The surface that the binder covered was a mostly polar, rather acidic patch, made of helices and neighboring loops, on a PIN domain-containing protein from Dyadobacter. Everything we say here about structures and binding came from computer prediction, with no laboratory measurement behind it.

The target sequence: MRYLMDTHTLLWFLEDDQKLSKYAETEIADPANQIFVSDITFFEMAIKIALNKLQIARPLAEFIDQTISEDFQILPICHAHIVAYQDVTFHAMHRDPFDRMLIAAALHEGLDIITLDEKFGKCQDVVRIVW

The starting binder, a 94-residue miniprotein: RTPEELLDRLIAVKRFQRRLLGGAKDAEERAAIRRFFDRYMAFRDAAVARGDYGGDSIAILRAYRDRTADTPIGRALSPEVRERIRRFIEENAQ

The predicted pose of the binder on its target:
């Protein structure tokens, strides 16, 4: 399986948080699965930390290093993701550009998204959402 | 142990394999780690089906490591990777 994680899923996995479902934990831990983390997620984290909307116990650079040490793949933002952003359908609940960029990247790369966020449920026509 | 606790110990082994793969120094070491754990998973599934080791994936890993130490699968692991496996097993001993 090929999975893209959102910001909360990544944080919950790295911090062993019980909010992560057992299914999500099992799929992310399994080395048979390819696990991706977008640079969009790290950029979102940087912004939220600066705005005091996210607090993490360690510097952001250490979370990025840990992503690599967990055998996760960092997905760079590329021009194709930006172009695909235009095709992401706007719904009243889809106003977050970080979420929309994540959907665009998953659509272009053929990834399922592991997330608890109900807003992603509106995109199940084009991207598989799991939790 | 409960079924949930047994699942947690399997997840711990899988996550540990992930960390070994993430720390592998080159493609050869990565391949050796993959081969070791692919064979471990087959051994584990058979052991669980027989009811061996109470179905404990970490106890099964200890048995598998001991069984393979002098085989090509075990000898392909670097001393550093073998030491990390030893520590993981000891830190999670029953």
């Amino acid at each position: 399986m090929r999975y893209l994680m959102d910001t909360h899923t990544l944080l919950w996995f790295l911090e062993d948080d019980q909010k992560l479902s057992k299914y999500a934990e099992t799929e992310i831990a399994d080395p048979a699965n390819q696990i991706f983390v977008s640079d969009i997620t790290f950029f979102e984290m940087a912004i939220k930390i600066a705005l005091n909307k996210l607090q993490i116990a360690r510097p952001l650079a250490e979370f990025i290093d840990q992503t690599i040490s967990e055998d996760f793949q960092i997905l760079p933002i590329c021009h194709a993701h930006i172009v695909a952003y235009q095709d992401v359908t706007f719904h009243a609940m889809h106003r977050d550009p970080f979420d929309r960029m994540l959907i665009a990247a998953a659509l272009h790369e053929g990834l399922d998204i592991i997330t608890l966020d109900e807003k992603f449920g509106k995109c199940q026509d084009v991207v598989r959402i799991v939790w | 142990r409960t079924p949930e606790e047994l699942l947690d110990r399997l997840i711990a082994v899988k996550r540990f394999q992930r960390r070994l793969l993430g720390g592998a120094k080159d493609a050869e070491e990565r391949a050796a780690i993959r081969r070791f754990f692919d064979r471990y998973m087959a051994f584990r599934d058979a052991a669980v089906a027989r009811g061996d080791y109470g179905g404990d994936s970490i106890a099964i890993l200890r048995a598998y490591r001991d069984r393979t130490a002098d085989t090509p699968i075990g000898r392909a692991l670097s001393p550093e990777v073998r030491e990390r496996i030893r520590r993981f097993i000891e830190e999670n001993a029953q």

The binder laid its first helix across this patch. At one end, its L7, D8 and I11 met the target helix carrying K22, E25 and T26. Further along, its residues from K14 to L21 faced the target's D30–P31 loop and the stretch from E70 to F72, with R15 also reaching target F13 and D16. From the second helix, binder R30 formed a salt bridge with target D71.

Each variant was built from the best design so far, which we call the reference, and compared with it. Edits always refer to binder residues.

## Variant 1: K14Y and R15I

K14Y with R15I was strongly disfavored by the calculation. In the reference, K14 lay against target D30 and P31 and formed a salt bridge with D30. R15 touched target F13, hydrogen-bonded to its backbone, and paired with D16 and E70. The variant had no reliable placement on the target. Removing two positive charges from an acidic site was a plausible cause, but this pair could not tell us which edit mattered.

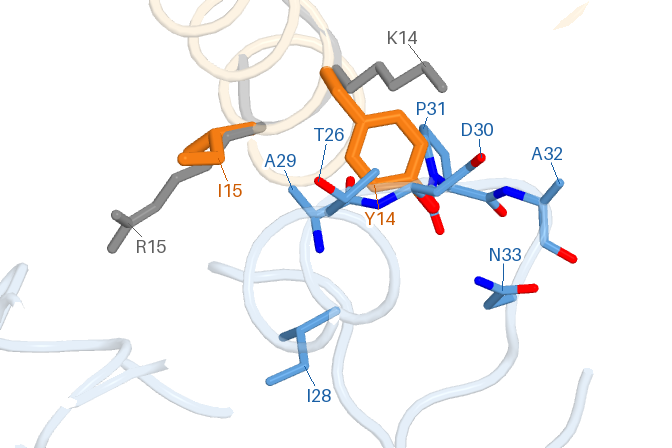
K14Y and R15I laid onto the earlier pose near target A29, D30 and P31, with old side chains gray, new ones orange and target residues blue. Dashes in these pictures mark polar contacts in a single prediction; the text follows the consensus of the predictions, so the two can differ.

## Variant 2: E4D and R18Y

Together, E4D and R18Y were predicted to impair binding severely. E4 only grazed target K22. R18, however, hydrogen-bonded to the backbone of target I28, A29, D30, N33 and D71, rested against E70, D71 and F72, and formed a salt bridge with D71. No convincing complex emerged. Tyrosine lacks arginine's charge and its fan of hydrogen-bond donors, making R18Y the likelier suspect.

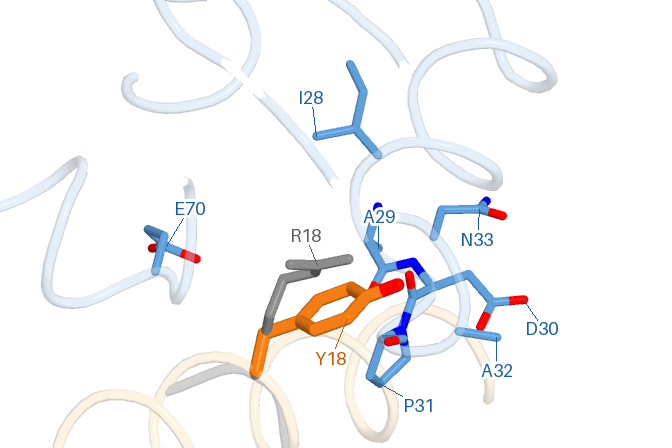
R18Y laid onto the earlier pose, among target residues I28 to N33 and E70.

## Variant 3: I11H

I11H came out far behind in the prediction. The isoleucine had rested on target E25 and T26, and with histidine there the binder's position became uncertain. A compact hydrocarbon side chain may have fitted this helix surface in a way that a flat, polar ring could not.

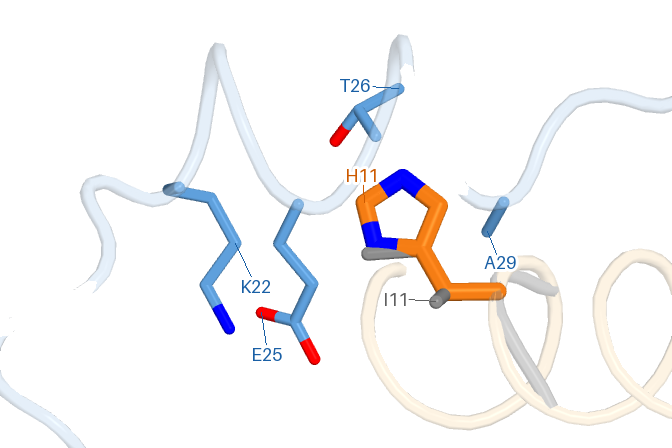
I11H laid onto the earlier pose beside target K22, E25, T26 and A29.

## Variant 4: I11N and K14A

The pair I11N and K14A was predicted to be very harmful, and left no dependable binding arrangement. Asparagine put a polar amide where I11 had met target E25 and T26, while alanine removed the charge and reach that K14 had offered target D30 and P31. Either change could have been responsible.

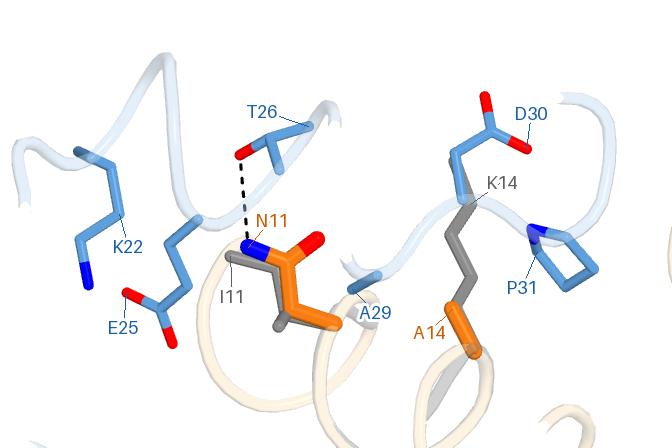
I11N and K14A near target E25, T26, D30 and P31.

## Variant 5: A69R

A69R was predicted to be harmless, with no real gain either. This position, on the binder's third helix, made no lasting contact with the target as alanine or as arginine, so the added charge presumably had no partner there. The starting design remained the reference.

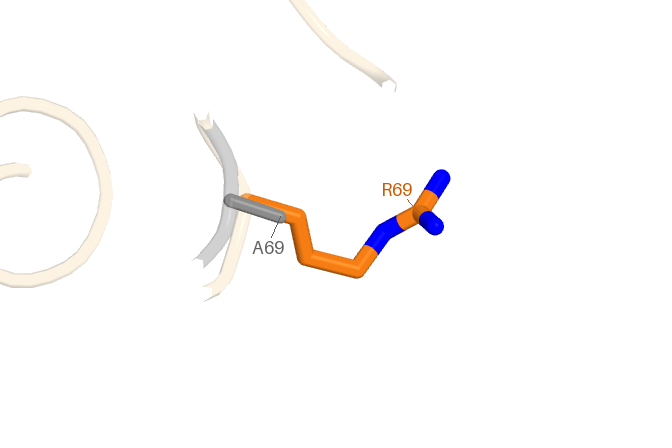
A69R, with no target residue close enough to be drawn.

## Variant 6: R19F and R34D

The calculation heavily disfavored R19F combined with R34D. R19 had leaned on target E70, and R34, on the second helix, had brushed target P31 and D71. The variant could not be placed with confidence. Both edits removed positive charge near target carboxylates, and the aspartate may have added repulsion.

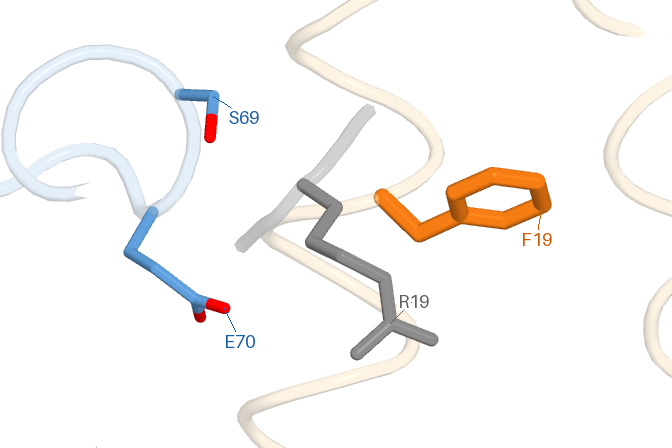
R19F laid onto the earlier pose beside target S69 and E70.

## Variant 7: I11Y

I11Y was predicted to impair binding greatly. As with histidine, a ring replaced the isoleucine that sat on target E25 and T26, and no trustworthy complex resulted. Extra bulk evidently did not help, which suggested that this spot suited isoleucine's branched, aliphatic shape.

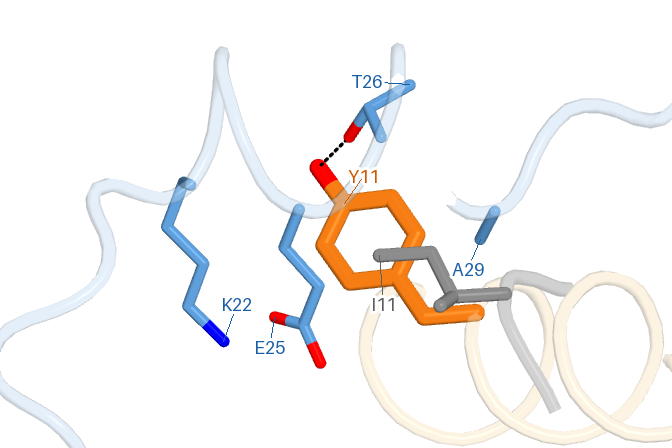
I11Y beside target K22, E25, T26 and A29.

## Variant 8: R18E and L21K

With R18E and L21K, the design fell far behind in the prediction and had no well-defined position. Both original residues had touched target D71. Glutamate reversed the charge of R18 and could not donate its hydrogen bonds to the target backbone. Any attraction between the new lysine and D71 was apparently insufficient.

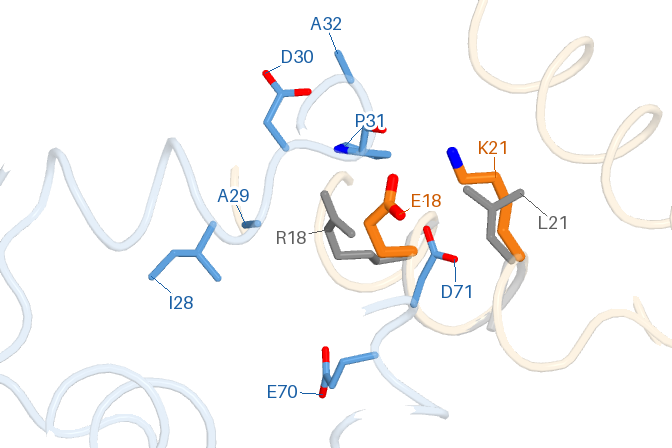
R18E and L21K laid onto the earlier pose near target A29, D30, E70 and D71.

## Variant 9: D8S and R18K

D8S plus R18K was strongly disfavored by the calculation, again without a credible complex. Serine gave up the salt bridge from D8 to target K22, though it also removed a negative charge near target E25. Lysine kept the charge of R18, but its single amino group probably could not span the same backbone carbonyls. Charge alone may therefore have been inadequate, although D8S clouded that reading.

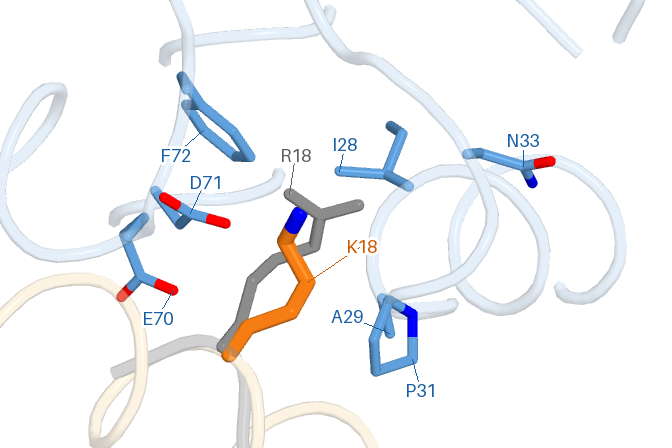
R18K among target I28, A29, N33, D71 and F72.

## Variant 10: R18V

R18V, on its own, was predicted to be highly harmful. Valine is short and nonpolar, unable to hydrogen-bond to the target loop or pair with target D71, and the binder no longer settled reliably on the site. With no second edit involved, this was our clearest evidence that R18 anchored the modelled interface.

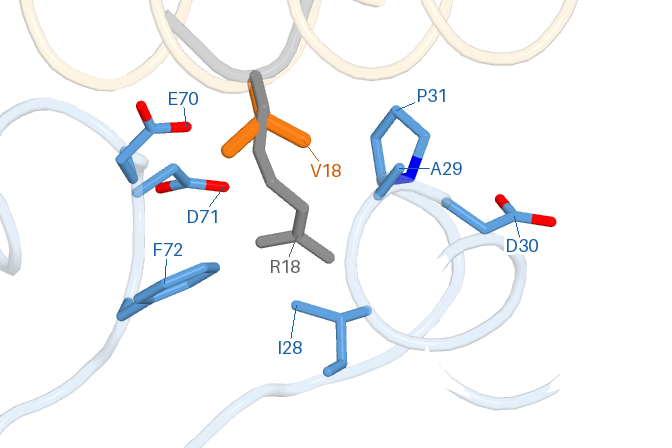
R18V laid onto the earlier pose near target I28, A29, D71 and F72.

## Variant 11: Q17E and G22A

Q17E with G22A came out behind in the prediction. Glutamate kept the glutamine's contact with target P31. G22 had only skimmed target I68, S69 and D71, whereas alanine packed against S69 and D71, and binder L21 lost its contact with D71. Extra negative charge near an acidic loop might have been the cost, but the two effects could not be separated.

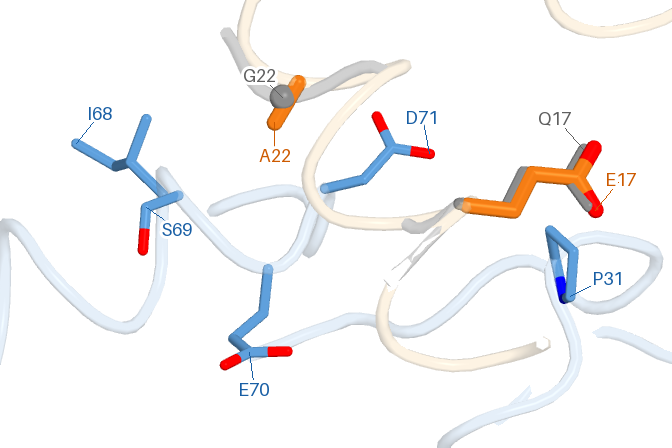
Q17E and G22A with target P31 and residues I68 to D71.

## Variant 12: L21I and R34E

L21I and R34E were jointly predicted to impair binding. Isoleucine still touched target D71, as leucine had. Glutamate lost the light contact that R34 had made with target P31 and D71, and binder R18 lost its hydrogen bond to the backbone of target A29. Reversing a charge near D71 seemed the more likely problem, though the altered branching at position 21 could have contributed.

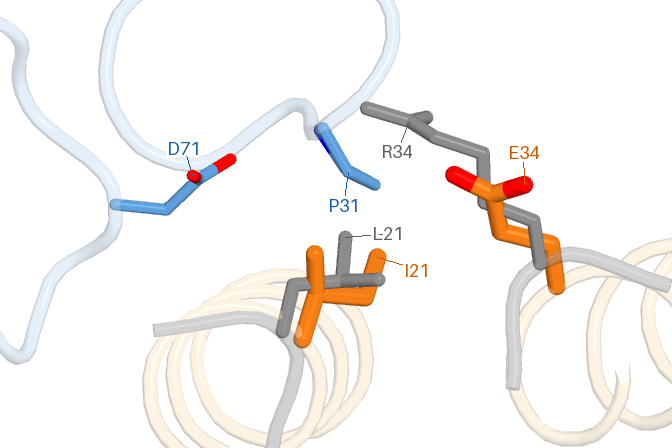
L21I and R34E with target P31 and D71.

## Variant 13: K14Y

K14Y alone was predicted to improve binding, and it became the new reference. Tyrosine gave up the lysine's salt bridge with target D30 but covered A29 as well as D30 and P31. Binder R18 gained packing against target A29 and P31, while R15 lost its salt bridge with target E70. We could infer that a broad ring lying on this loop was worth more than the ion pair. Variant 1's setback now pointed to R15I, at least in that combination.

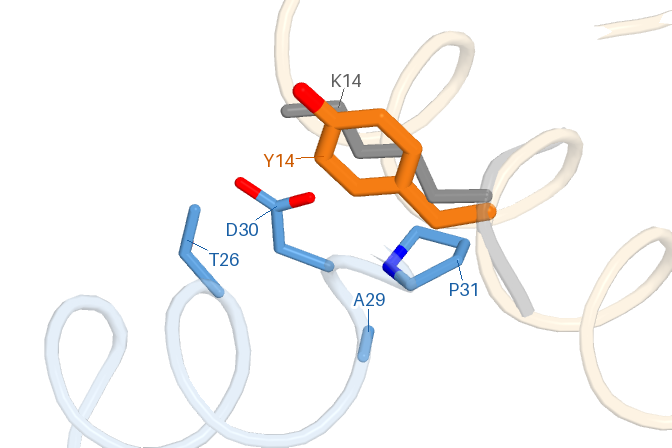
K14Y beside target T26, A29, D30 and P31.

## Variant 14: D8A and R18Y

Adding D8A and R18Y put the design far behind in the prediction. Alanine could not pair with target K22, and tyrosine displaced the arginine that bridged the target's D30 loop and D71. Even with Y14 present, no firm placement was found, in keeping with every other replacement of R18.

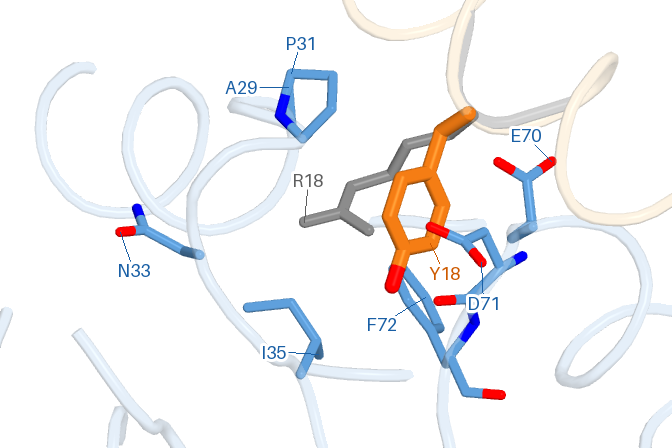
R18Y laid onto the earlier pose near target A29, P31, N33 and D71.

## Variant 15: R34Q

R34Q was disfavored by the calculation. Glutamine lost the arginine's glancing contact with target P31 and D71, although binder R15 regained its salt bridge with target E70. So faint a contact hardly explained the result. Longer-range attraction to the acidic surface might have, and would also fit the earlier variants with acids at position 34.

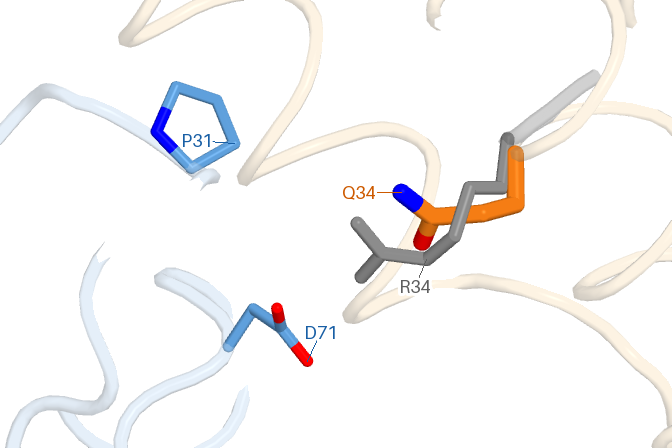
R34Q with target P31 and D71.

## Variant 16: A12L and A46E

A12L with A46E came out ahead in the prediction, and both were carried forward. Neither position, on the first and second helices respectively, touched the target consistently before or after. The contacts thus offered no explanation. An effect on the binder's own fold was possible, but neither edit could be credited individually.

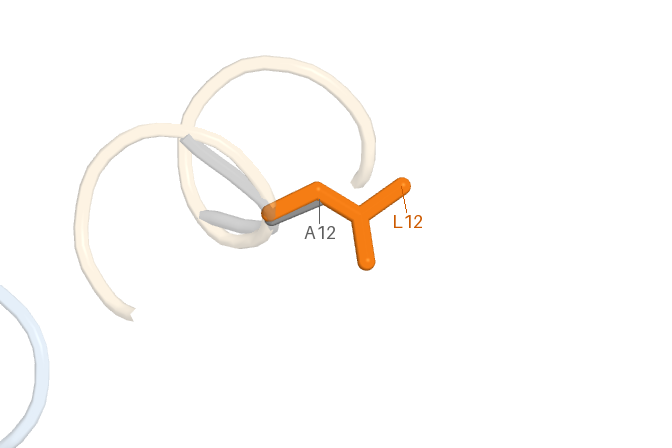
A12L, with no target residue near enough to be drawn.

## Variant 17: G22A and M41R

The combination of G22A and M41R was favored by the calculation and became the reference. Alanine again settled against target S69 and D71, which glycine had scarcely reached. M41 had made no stable target contact, but arginine extended from the second helix to form a salt bridge with target D30, the former partner of K14. Meanwhile, binder L21 lost its contact with target D71, and R18 its hydrogen bond to that residue's backbone. The new ion pair was an appealing explanation, but G22A had now appeared in both a loss and a gain, and neither edit was tested alone.

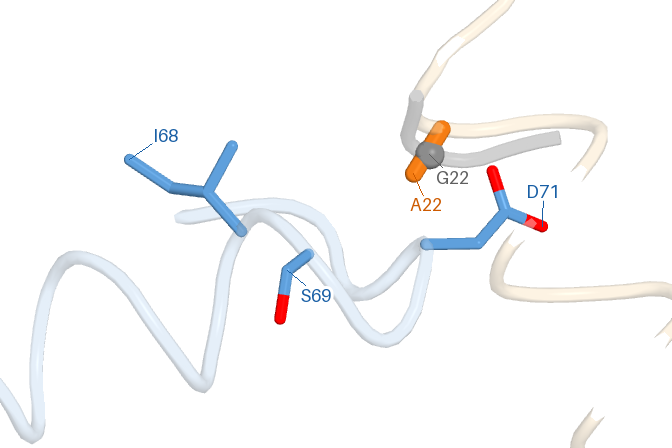
G22A beside target I68, S69 and D71.

## Variant 18: Y14N

Y14N was predicted to be harmful, so tyrosine stayed. Asparagine touched the same target residues, A29, D30 and P31, and binder R15 picked up a hydrogen bond to the backbone of target F13. However, binder R41 lost its salt bridge with target D30. The small amide probably covered the loop less fully than the ring, despite having the same neighbors.

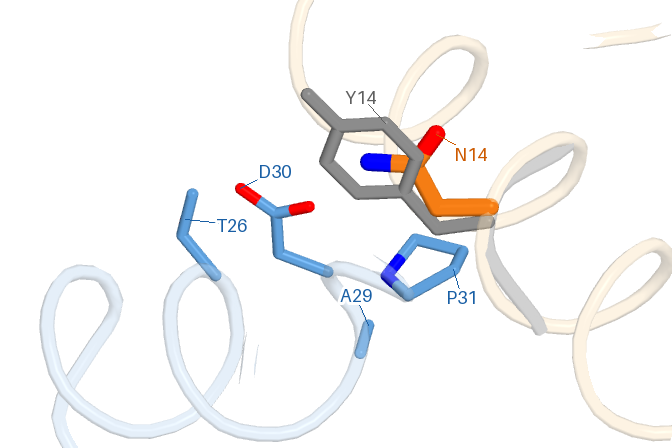
Y14N beside target T26, A29, D30 and P31.

## The resulting design

The best design overall was variant 17, carrying A12L, K14Y, G22A, M41R and A46E. It came out far ahead of the start in the prediction, with a confidently modelled interface.

Its sequence: RTPEELLDRLILVYRFQRRLLAGAKDAEERAAIRRFFDRYRAFRDEAVARGDYGGDSIAILRAYRDRTADTPIGRALSPEVRERIRRFIEENAQ

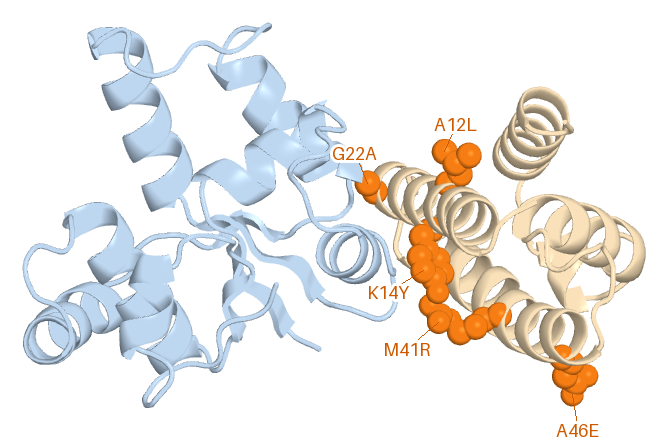
The whole final complex, with the target pale blue, the binder pale orange and side chains that differ from the start as orange spheres.

So what did this target want? Above all, the predictions favored arginine at binder position 18, hydrogen-bonding to the target backbone at I28, A29, D30 and N33 and pairing with D71. They also favored isoleucine at position 11, against target E25 and T26, and the broad ring of tyrosine at position 14, over target A29, D30 and P31.

Around that core, the preferred design met the target's acids with arginines: binder R15 with D16 and E70, R19 with E70, R30 with D71, and R41 with D30. Of the surrounding arginines, only R34 was tested alone, and the calculation favored keeping it despite its slight contact. Binder D8 paired with target K22 and A22 rested on target S69 and D71, though their individual value remained unsettled.

The predictions argued against replacing R18, putting rings at position 11 or shrinking Y14 to asparagine. More tentatively, since the evidence came largely from paired edits, they disfavored removing R15 or R19, or adding negative charge facing the target's D30 loop and D71.